The target is the catalytic subunit of molybdopterin synthase from Planctomycetota: MTTSAQQNNDCFIETALHEGPVSISPLGWPADCGAECIFLGRTRLESHPKRGLLQRIIYHTYHEMAETKLNEIAIAASQKFPIRAIRIIHAHGPVPPSHASVLIQTATPHRSESFAATKFVIDTLKHAVPIWKQEIWADNSSTWVKGCIAHDLDEHGQSQDPNHDPDQHRHHTPPLDLPYNP

The starting binder is a nanobody, numbered sequentially along its chain: EVQLVESGGGLVQPGGSLRLSCAASGFPDYFNNRAWFRQAPGKEREGVSGISSSGESTYYADSVKGRFTISSDNAKNTVYLQMNSLRPEDTAVYYCARLKDFSSGGASPSDVAYWGKGTLVTVSS

In silico complex, binder last:
Amino acid sequence: MTTSAQQNNDCFIETALHEGPVSISPLGWPADCGAECIFLGRTRLESHPKRGLLQRIIYHTYHEMAETKLNEIAIAASQKFPIRAIRIIHAHGPVPPSHASVLIQTATPHRSESFAATKFVIDTLKHAVPIWKQEIWADNSSTWVKGCIAHDLDEHGQSQDPNHDPDQHRHHTPPLDLPYNP
Amino acid sequence: EVQLVESGGGLVQPGGSLRLSCAASGFPDYFNNRAWFRQAPGKEREGVSGISSSGESTYYADSVKGRFTISSDNAKNTVYLQMNSLRPEDTAVYYCARLKDFSSGGASPSDVAYWGKGTLVTVSS
Repeated sequence: MTTSAQQNNDCFIETALHEGPVSISPLGWPADCGAECIFLGRTRLESHPKRGLLQRIIYHTYHEMAETKLNEIAIAASQKFPIRAIRIIHAHGPVPPSHASVLIQTATPHRSESFAATKFVIDTLKHAVPIWKQEIWADNSSTWVKGCIAHDLDEHGQSQDPNHDPDQHRHHTPPLDLPYNP
Repeated sequence: EVQLVESGGGLVQPGGSLRLSCAASGFPDYFNNRAWFRQAPGKEREGVSGISSSGESTYYADSVKGRFTISSDNAKNTVYLQMNSLRPEDTAVYYCARLKDFSSGGASPSDVAYWGKGTLVTVSS
């Protein structure tokens, strides 16, 4: 929600790609904010029936494009919600199970706006930022997944039946100029 | 009154090192993103490095990656630029800057909210 009379220009924006796992740091609050929402997307510990335990996810991206998209999402959120401060940090490179690959922090006057703004950011990030996930398994095999960052954890936290064809998404190789042997 | 005060500039031989400091006062304790810019004679002011308010996110211009390190001491409200392996082309006036917003993709002069006065770095034998 924006007001036509006073879209504030006091929203402080921080966006970054970060090598390796991300973590919470203090956001500092404008005095007129009574709410902060913090979202962490973490790598679940998973077991593949044929490949063993998940060892890590390697996040690949085109850095300049991803950094631009993160900033655009923050700006869009600041225009849509009464956000006074926002931080969006996404990992690149390896992230082991139980570690976080994405951090979103929003500061708003009241809590409902903070929840709504954070959900908007995480949903938009999943669909707008071109990041590929390479899952590395205990048998040293890997599989590729696109577009799963920043999902609602409850919805994304449910895995399919381990014996179901888990390769539906994982047969997908990166389509382009990411490093891949020809 | 807000102030950014740079120090640590000087004359140094190629291959040498300098550490620049930028002390800030009069700013809120939060959203204190800082950056270093530089301007060589006859050239436009260009970004060198930046650090987020928390100190956890940084960026570097390609020309200084691996040689320069930005850091912060939030208790002293001061950021530092450690410049190693200095080259003649690093000769410039270095400006501390405060950014309202931070992106690890970098910043241009138009993103700067406040400038310091600058400190001269000369790399010459």

The site centres on the target's strand from Phe12 to His18, flanked by a loop carrying Gly28, Trp29 and Pro30 and by helical residues Glu67 and Asn71. The binder's CDR3 pairs with the strand through backbone hydrogen bonds, CDR1 rests against the loop, and CDR2 touches target Glu14. All structures and outcomes here are model predictions, untested by experiment. Each design makes one edit to the parent, the best binder so far.

Under the edit of serine 103 to glycine in CDR3, predicted binding is far worse. Ser103 only grazes target Thr15, yet the glycine design has no reliable pose. Added flexibility may unsettle the strand-pairing residues on either side.

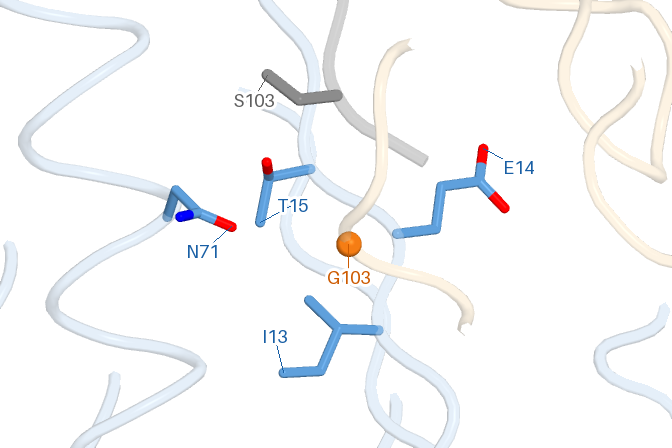
Serine 103 to glycine, overlaid on the parent's pose near target Ile13, Glu14, Thr15 and Asn71, with the old side chain gray, the new one orange and target residues blue. These views use one predicted model apiece and draw its polar contacts as dashes; a bond that most other predictions lack is treated as absent in the text.

Given phenylalanine 102 to methionine, the design is expected to fall far short of the parent. Phe102 lies against target Glu14 and makes backbone hydrogen bonds with Ile13 and Thr15. Methionine yields no dependable pose, suggesting that the rigid ring helps seat this backbone pairing.

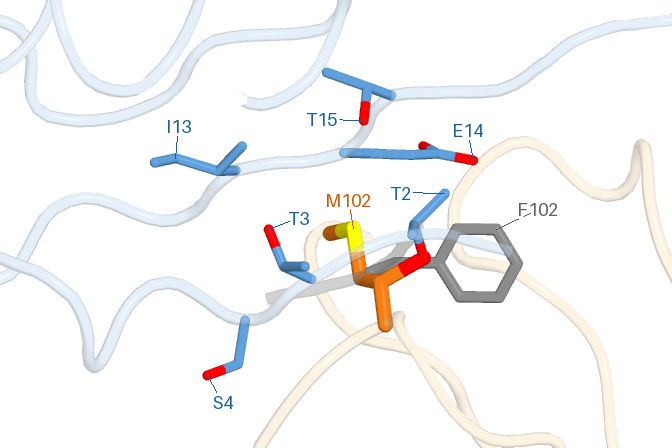
Phenylalanine 102 to methionine beside target Ile13, Glu14 and Thr15.

Changing tyrosine 30 to phenylalanine in CDR1 is expected to weaken binding. Tyr30 covers target Gly28, Trp29 and Pro30, whereas phenylalanine touches Phe12, Gly28 and Pro30. The hydroxyl may help orient the ring toward Trp29.

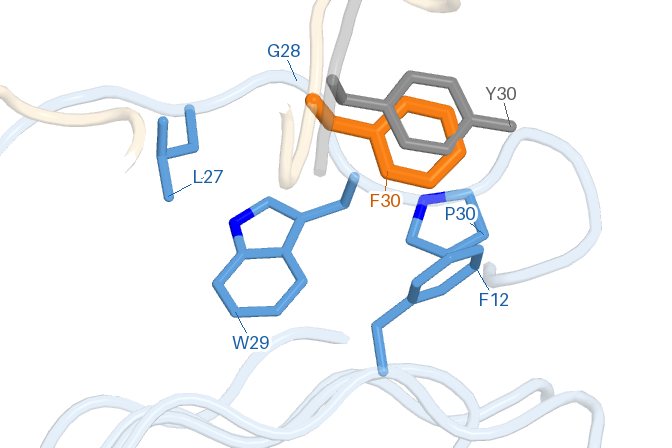
Tyrosine 30 to phenylalanine near target Phe12, Gly28, Trp29 and Pro30.

Modelling glycine 105 to methionine suggests much poorer binding. Gly105, in CDR3, lightly contacts target Glu67, and with methionine the binder cannot be placed confidently. A long side chain may crowd the helix or restrict the loop's backbone.

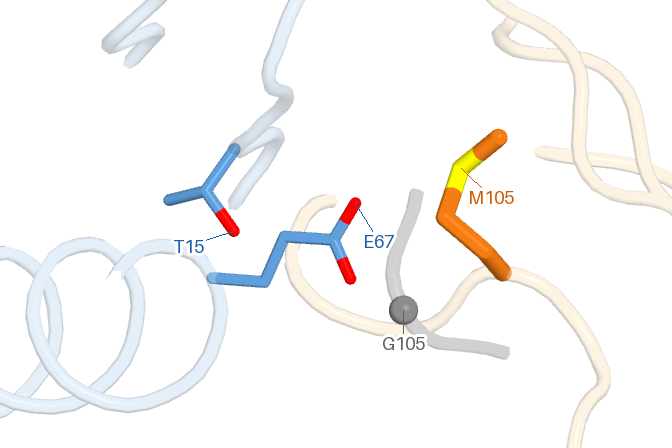
Glycine 105 to methionine, overlaid on the parent's pose near target Thr15 and Glu67.

With serine 104 changed to lysine, predicted affinity drops sharply. Ser104 pairs backbones with target Thr15, sits against Ala16, and hydrogen-bonds to the Leu17 backbone and to Glu67. Lysine could in principle complement Glu67, but no trustworthy pose emerges, probably because the space suits a short side chain.

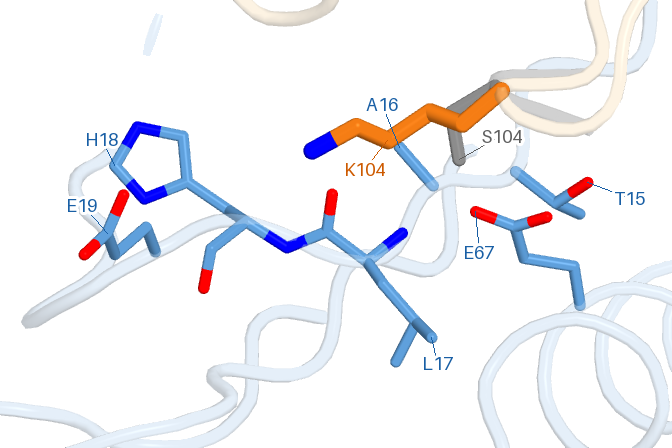
Serine 104 to lysine, overlaid on the parent's pose near target Thr15, Ala16, Leu17 and Glu67.

Under glycine 105 to leucine, computed binding is far worse. The glycine's slight contact with target Glu67 gives way to an uncertain pose. Both branched and unbranched hydrophobic side chains thus appear unwelcome beside this acidic residue.

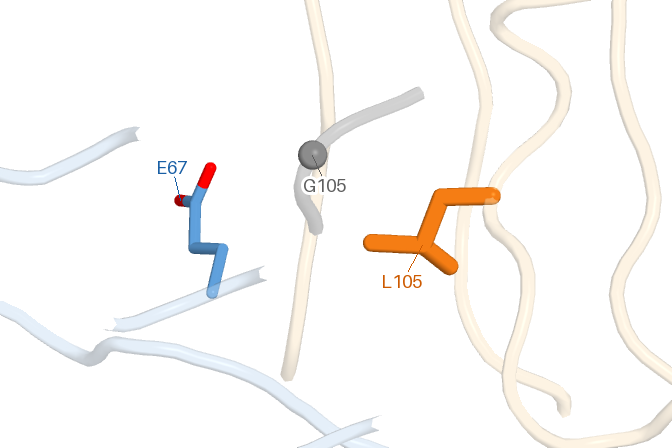
Glycine 105 to leucine, overlaid on the parent's pose near target Glu67.

Given serine 54 to alanine in CDR2, the design is predicted to trail the parent by a wide margin. Ser54 only brushes target Glu14, Ser25 and Arg87, but alanine leaves the pose unresolved. The hydroxyl may suit these polar surroundings, although such light contacts do not explain the size of the loss.

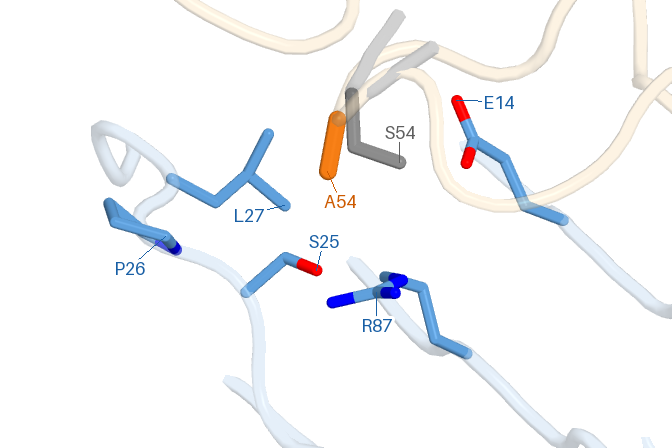
Serine 54 to alanine near target Glu14, Ser25 and Arg87.

Changing aspartate 101 to glutamate in CDR3 is expected to weaken binding greatly. Asp101 rests on target Ile13 and hydrogen-bonds to its backbone. Glutamate keeps the packing but bonds to target Asn71 instead, while binder Ser53 gains a hydrogen bond to target Arg87. The new bonds bring no net benefit, and the longer side chain may fit poorly.

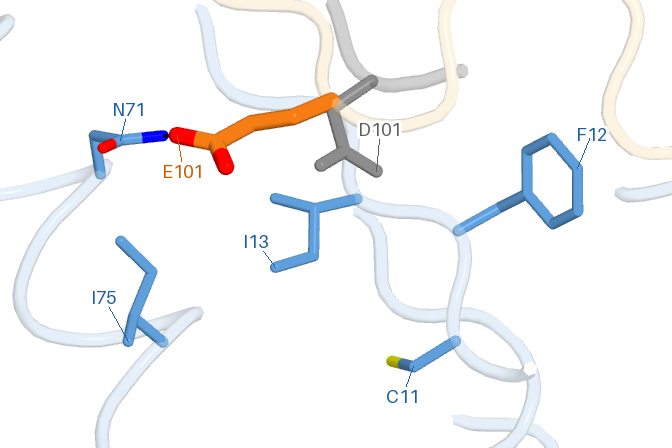
Aspartate 101 to glutamate near target Ile13, Asn71 and Ile75.

Modelling tyrosine 30 to arginine suggests poorer binding. Arginine retains contact with target Gly28 but loses Trp29 and Pro30. A flexible, charged chain probably covers these rings less well than tyrosine does.

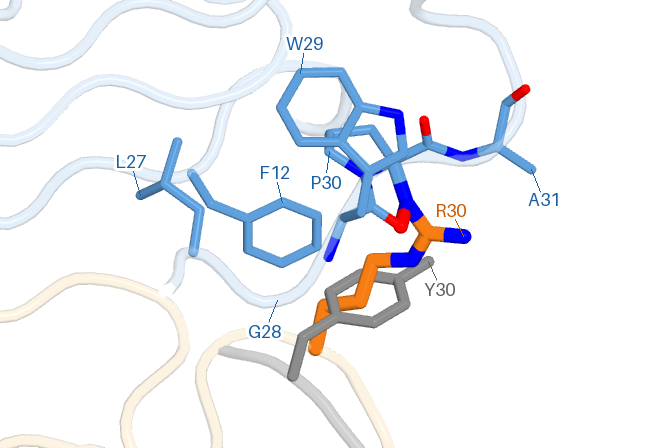
Tyrosine 30 to arginine near target Gly28, Trp29 and Pro30.

With lysine 100 changed to arginine in CDR3, predicted affinity rises, and this design becomes the parent. Lys100 lies against target Phe12 and hydrogen-bonds to the Cys11 backbone. Arg100 instead forms a backbone-to-backbone hydrogen bond with target Ile13. The edit keeps the positive charge and may help by letting the strand pairing extend.

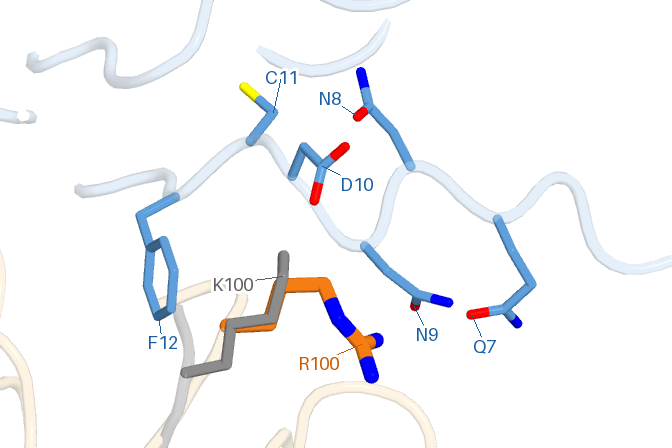
Lysine 100 to arginine near target Asn9, Cys11 and Phe12.

Under serine 104 to aspartate, predicted binding is far worse than the new parent's. Serine's network with target Thr15, Ala16, Leu17 and Glu67 is replaced by no credible pose. Aspartate cannot donate a side-chain hydrogen bond and may repel Glu67. Together with the lysine result, this points to a small, neutral donor.

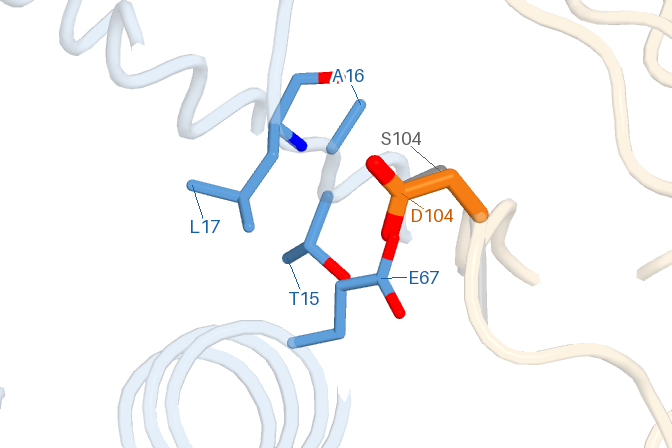
Serine 104 to aspartate, overlaid on the parent's pose near target Thr15, Ala16, Leu17 and Glu67.

Given aspartate 29 to phenylalanine in CDR1, the design is expected to bind much less well than the parent. Asp29 makes a backbone hydrogen bond with target Gly28, and the phenylalanine design cannot be placed reliably. Because that bond involves no side chain, the effect may be indirect, through the shape of CDR1.

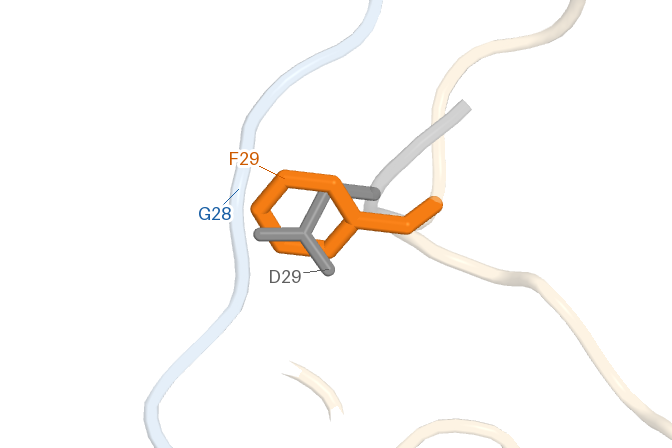
Aspartate 29 to phenylalanine beside target Gly28.

Changing tyrosine 30 to histidine is expected to weaken binding severely. In this parent, Tyr30 spans target Phe12, Gly28, Trp29 and Pro30, while histidine gives no dependable pose. Its smaller, more polar ring probably covers too little of this largely nonpolar patch.

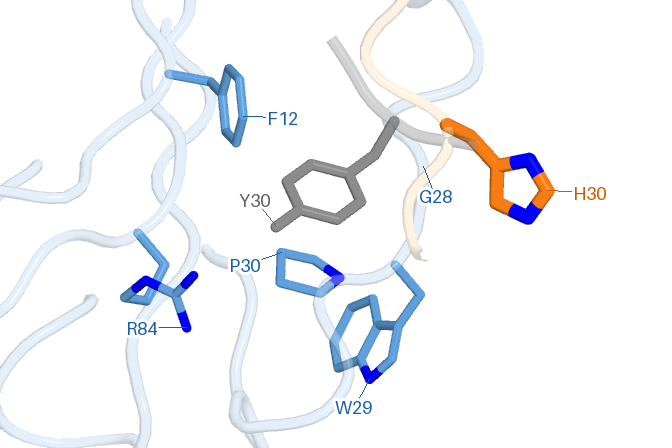
Tyrosine 30 to histidine near target Phe12, Gly28, Trp29 and Pro30.

Modelling glutamate 56 to lysine in CDR2 suggests much poorer binding. Glu56 only skims target His18 and Ser25, yet the pose becomes uncertain with lysine. Charge reversal may be unfavorable near His18, but the contacts alone do not account for the result.

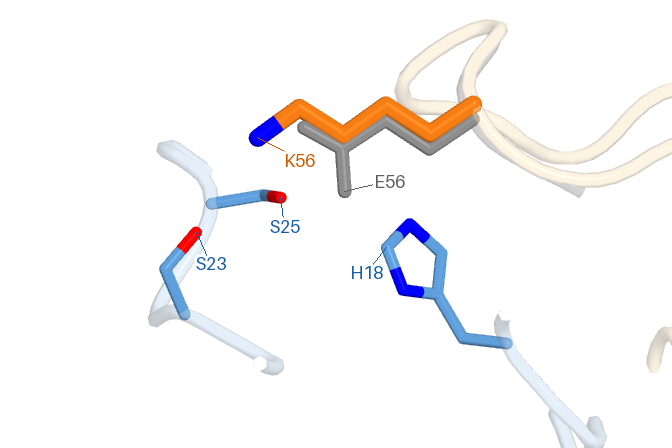
Glutamate 56 to lysine, overlaid on the parent's pose near target His18, Ser23 and Ser25.

With aspartate 101 changed to asparagine, predicted affinity increases, and the edit joins Arg100 in the parent. In the Arg100 background, Asp101 already rests on target Ile13 and hydrogen-bonds to Asn71, and asparagine keeps both contacts. Binder Arg100 gains packing against target Asn9, while binder Phe102 loses its backbone bond to target Thr15 in this model. A neutral amide of the same length may be easier to bury beside Ile13 than a carboxylate.

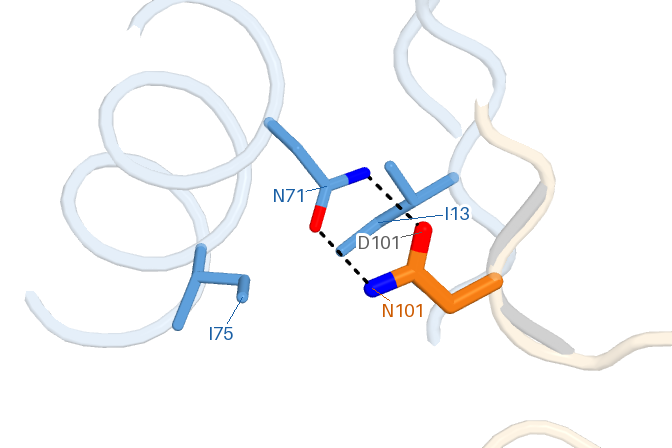
Aspartate 101 to asparagine near target Ile13, Asn71 and Ile75.

Under leucine 99 to valine in CDR3, computed binding is far worse. Either residue makes only marginal contact with target Phe12, and the changes appear elsewhere. Binder Asn33 and Ser52 gain hydrogen bonds to the target's Ile13 backbone and Glu14, respectively. However, binder Arg100 and Ser103 lose their packing on target Asn9 and Asn71, and binder Ser104 loses its bond to target Glu67. Leucine probably supports the shape of CDR3.

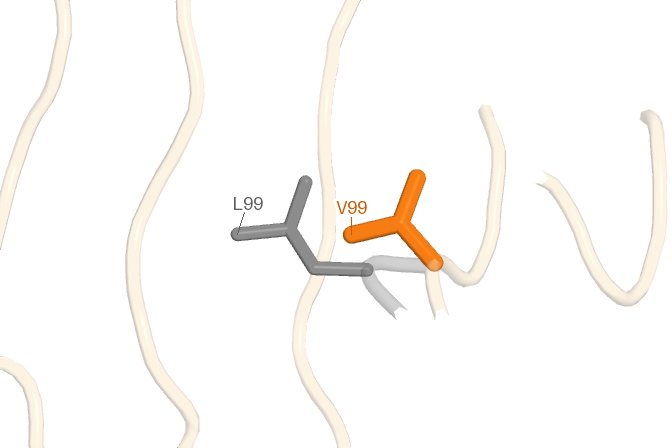
Leucine 99 to valine, with no target residue close enough to be drawn.

The best design combines lysine 100 to arginine with aspartate 101 to asparagine: EVQLVESGGGLVQPGGSLRLSCAASGFPDYFNNRAWFRQAPGKEREGVSGISSSGESTYYADSVKGRFTISSDNAKNTVYLQMNSLRPEDTAVYYCARLRNFSSGGASPSDVAYWGKGTLVTVSS

It is predicted to bind far better than the starting nanobody, with a confidently modelled interface. In the final model, binder Arg100 also hydrogen-bonds to target Asn9. Binder Phe102 again pairs with target Thr15, so the earlier loss of that bond is uncertain.

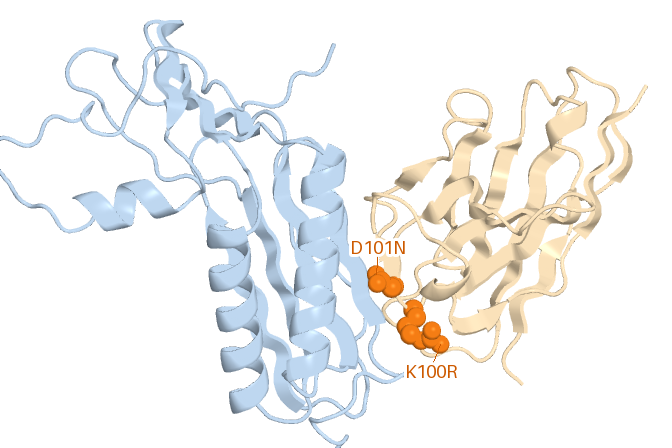
The final complex, with the target pale blue, the binder pale orange and the side chains that differ from the start shown as orange spheres.

For this target, the predictions favor a CDR3 that pairs with the target's backbone at Ile13 and Thr15 through binder positions 100, 102 and 104. Arginine is preferred at 100, reaching target Asn9, and a short neutral amide at 101, between target Ile13 and Asn71. Position 102 favors an aromatic ring over target Glu14, and 104 a small hydroxyl that bonds to target Leu17 and Glu67. In CDR1, tyrosine at 30 best covers the target's Gly28 to Pro30 loop. Binder Phe31, never edited, adds broad packing around target Phe12, Trp29 and Ala85 to Arg87.

The predictions disfavor charge at binder position 104, bulk at 105, a longer acid at 101, and every tested replacement of Tyr30. They also favor retaining binder Asp29, Ser54, Glu56, Leu99 and Ser103, where even a modest contact with the target does not mean that the position tolerates an edit.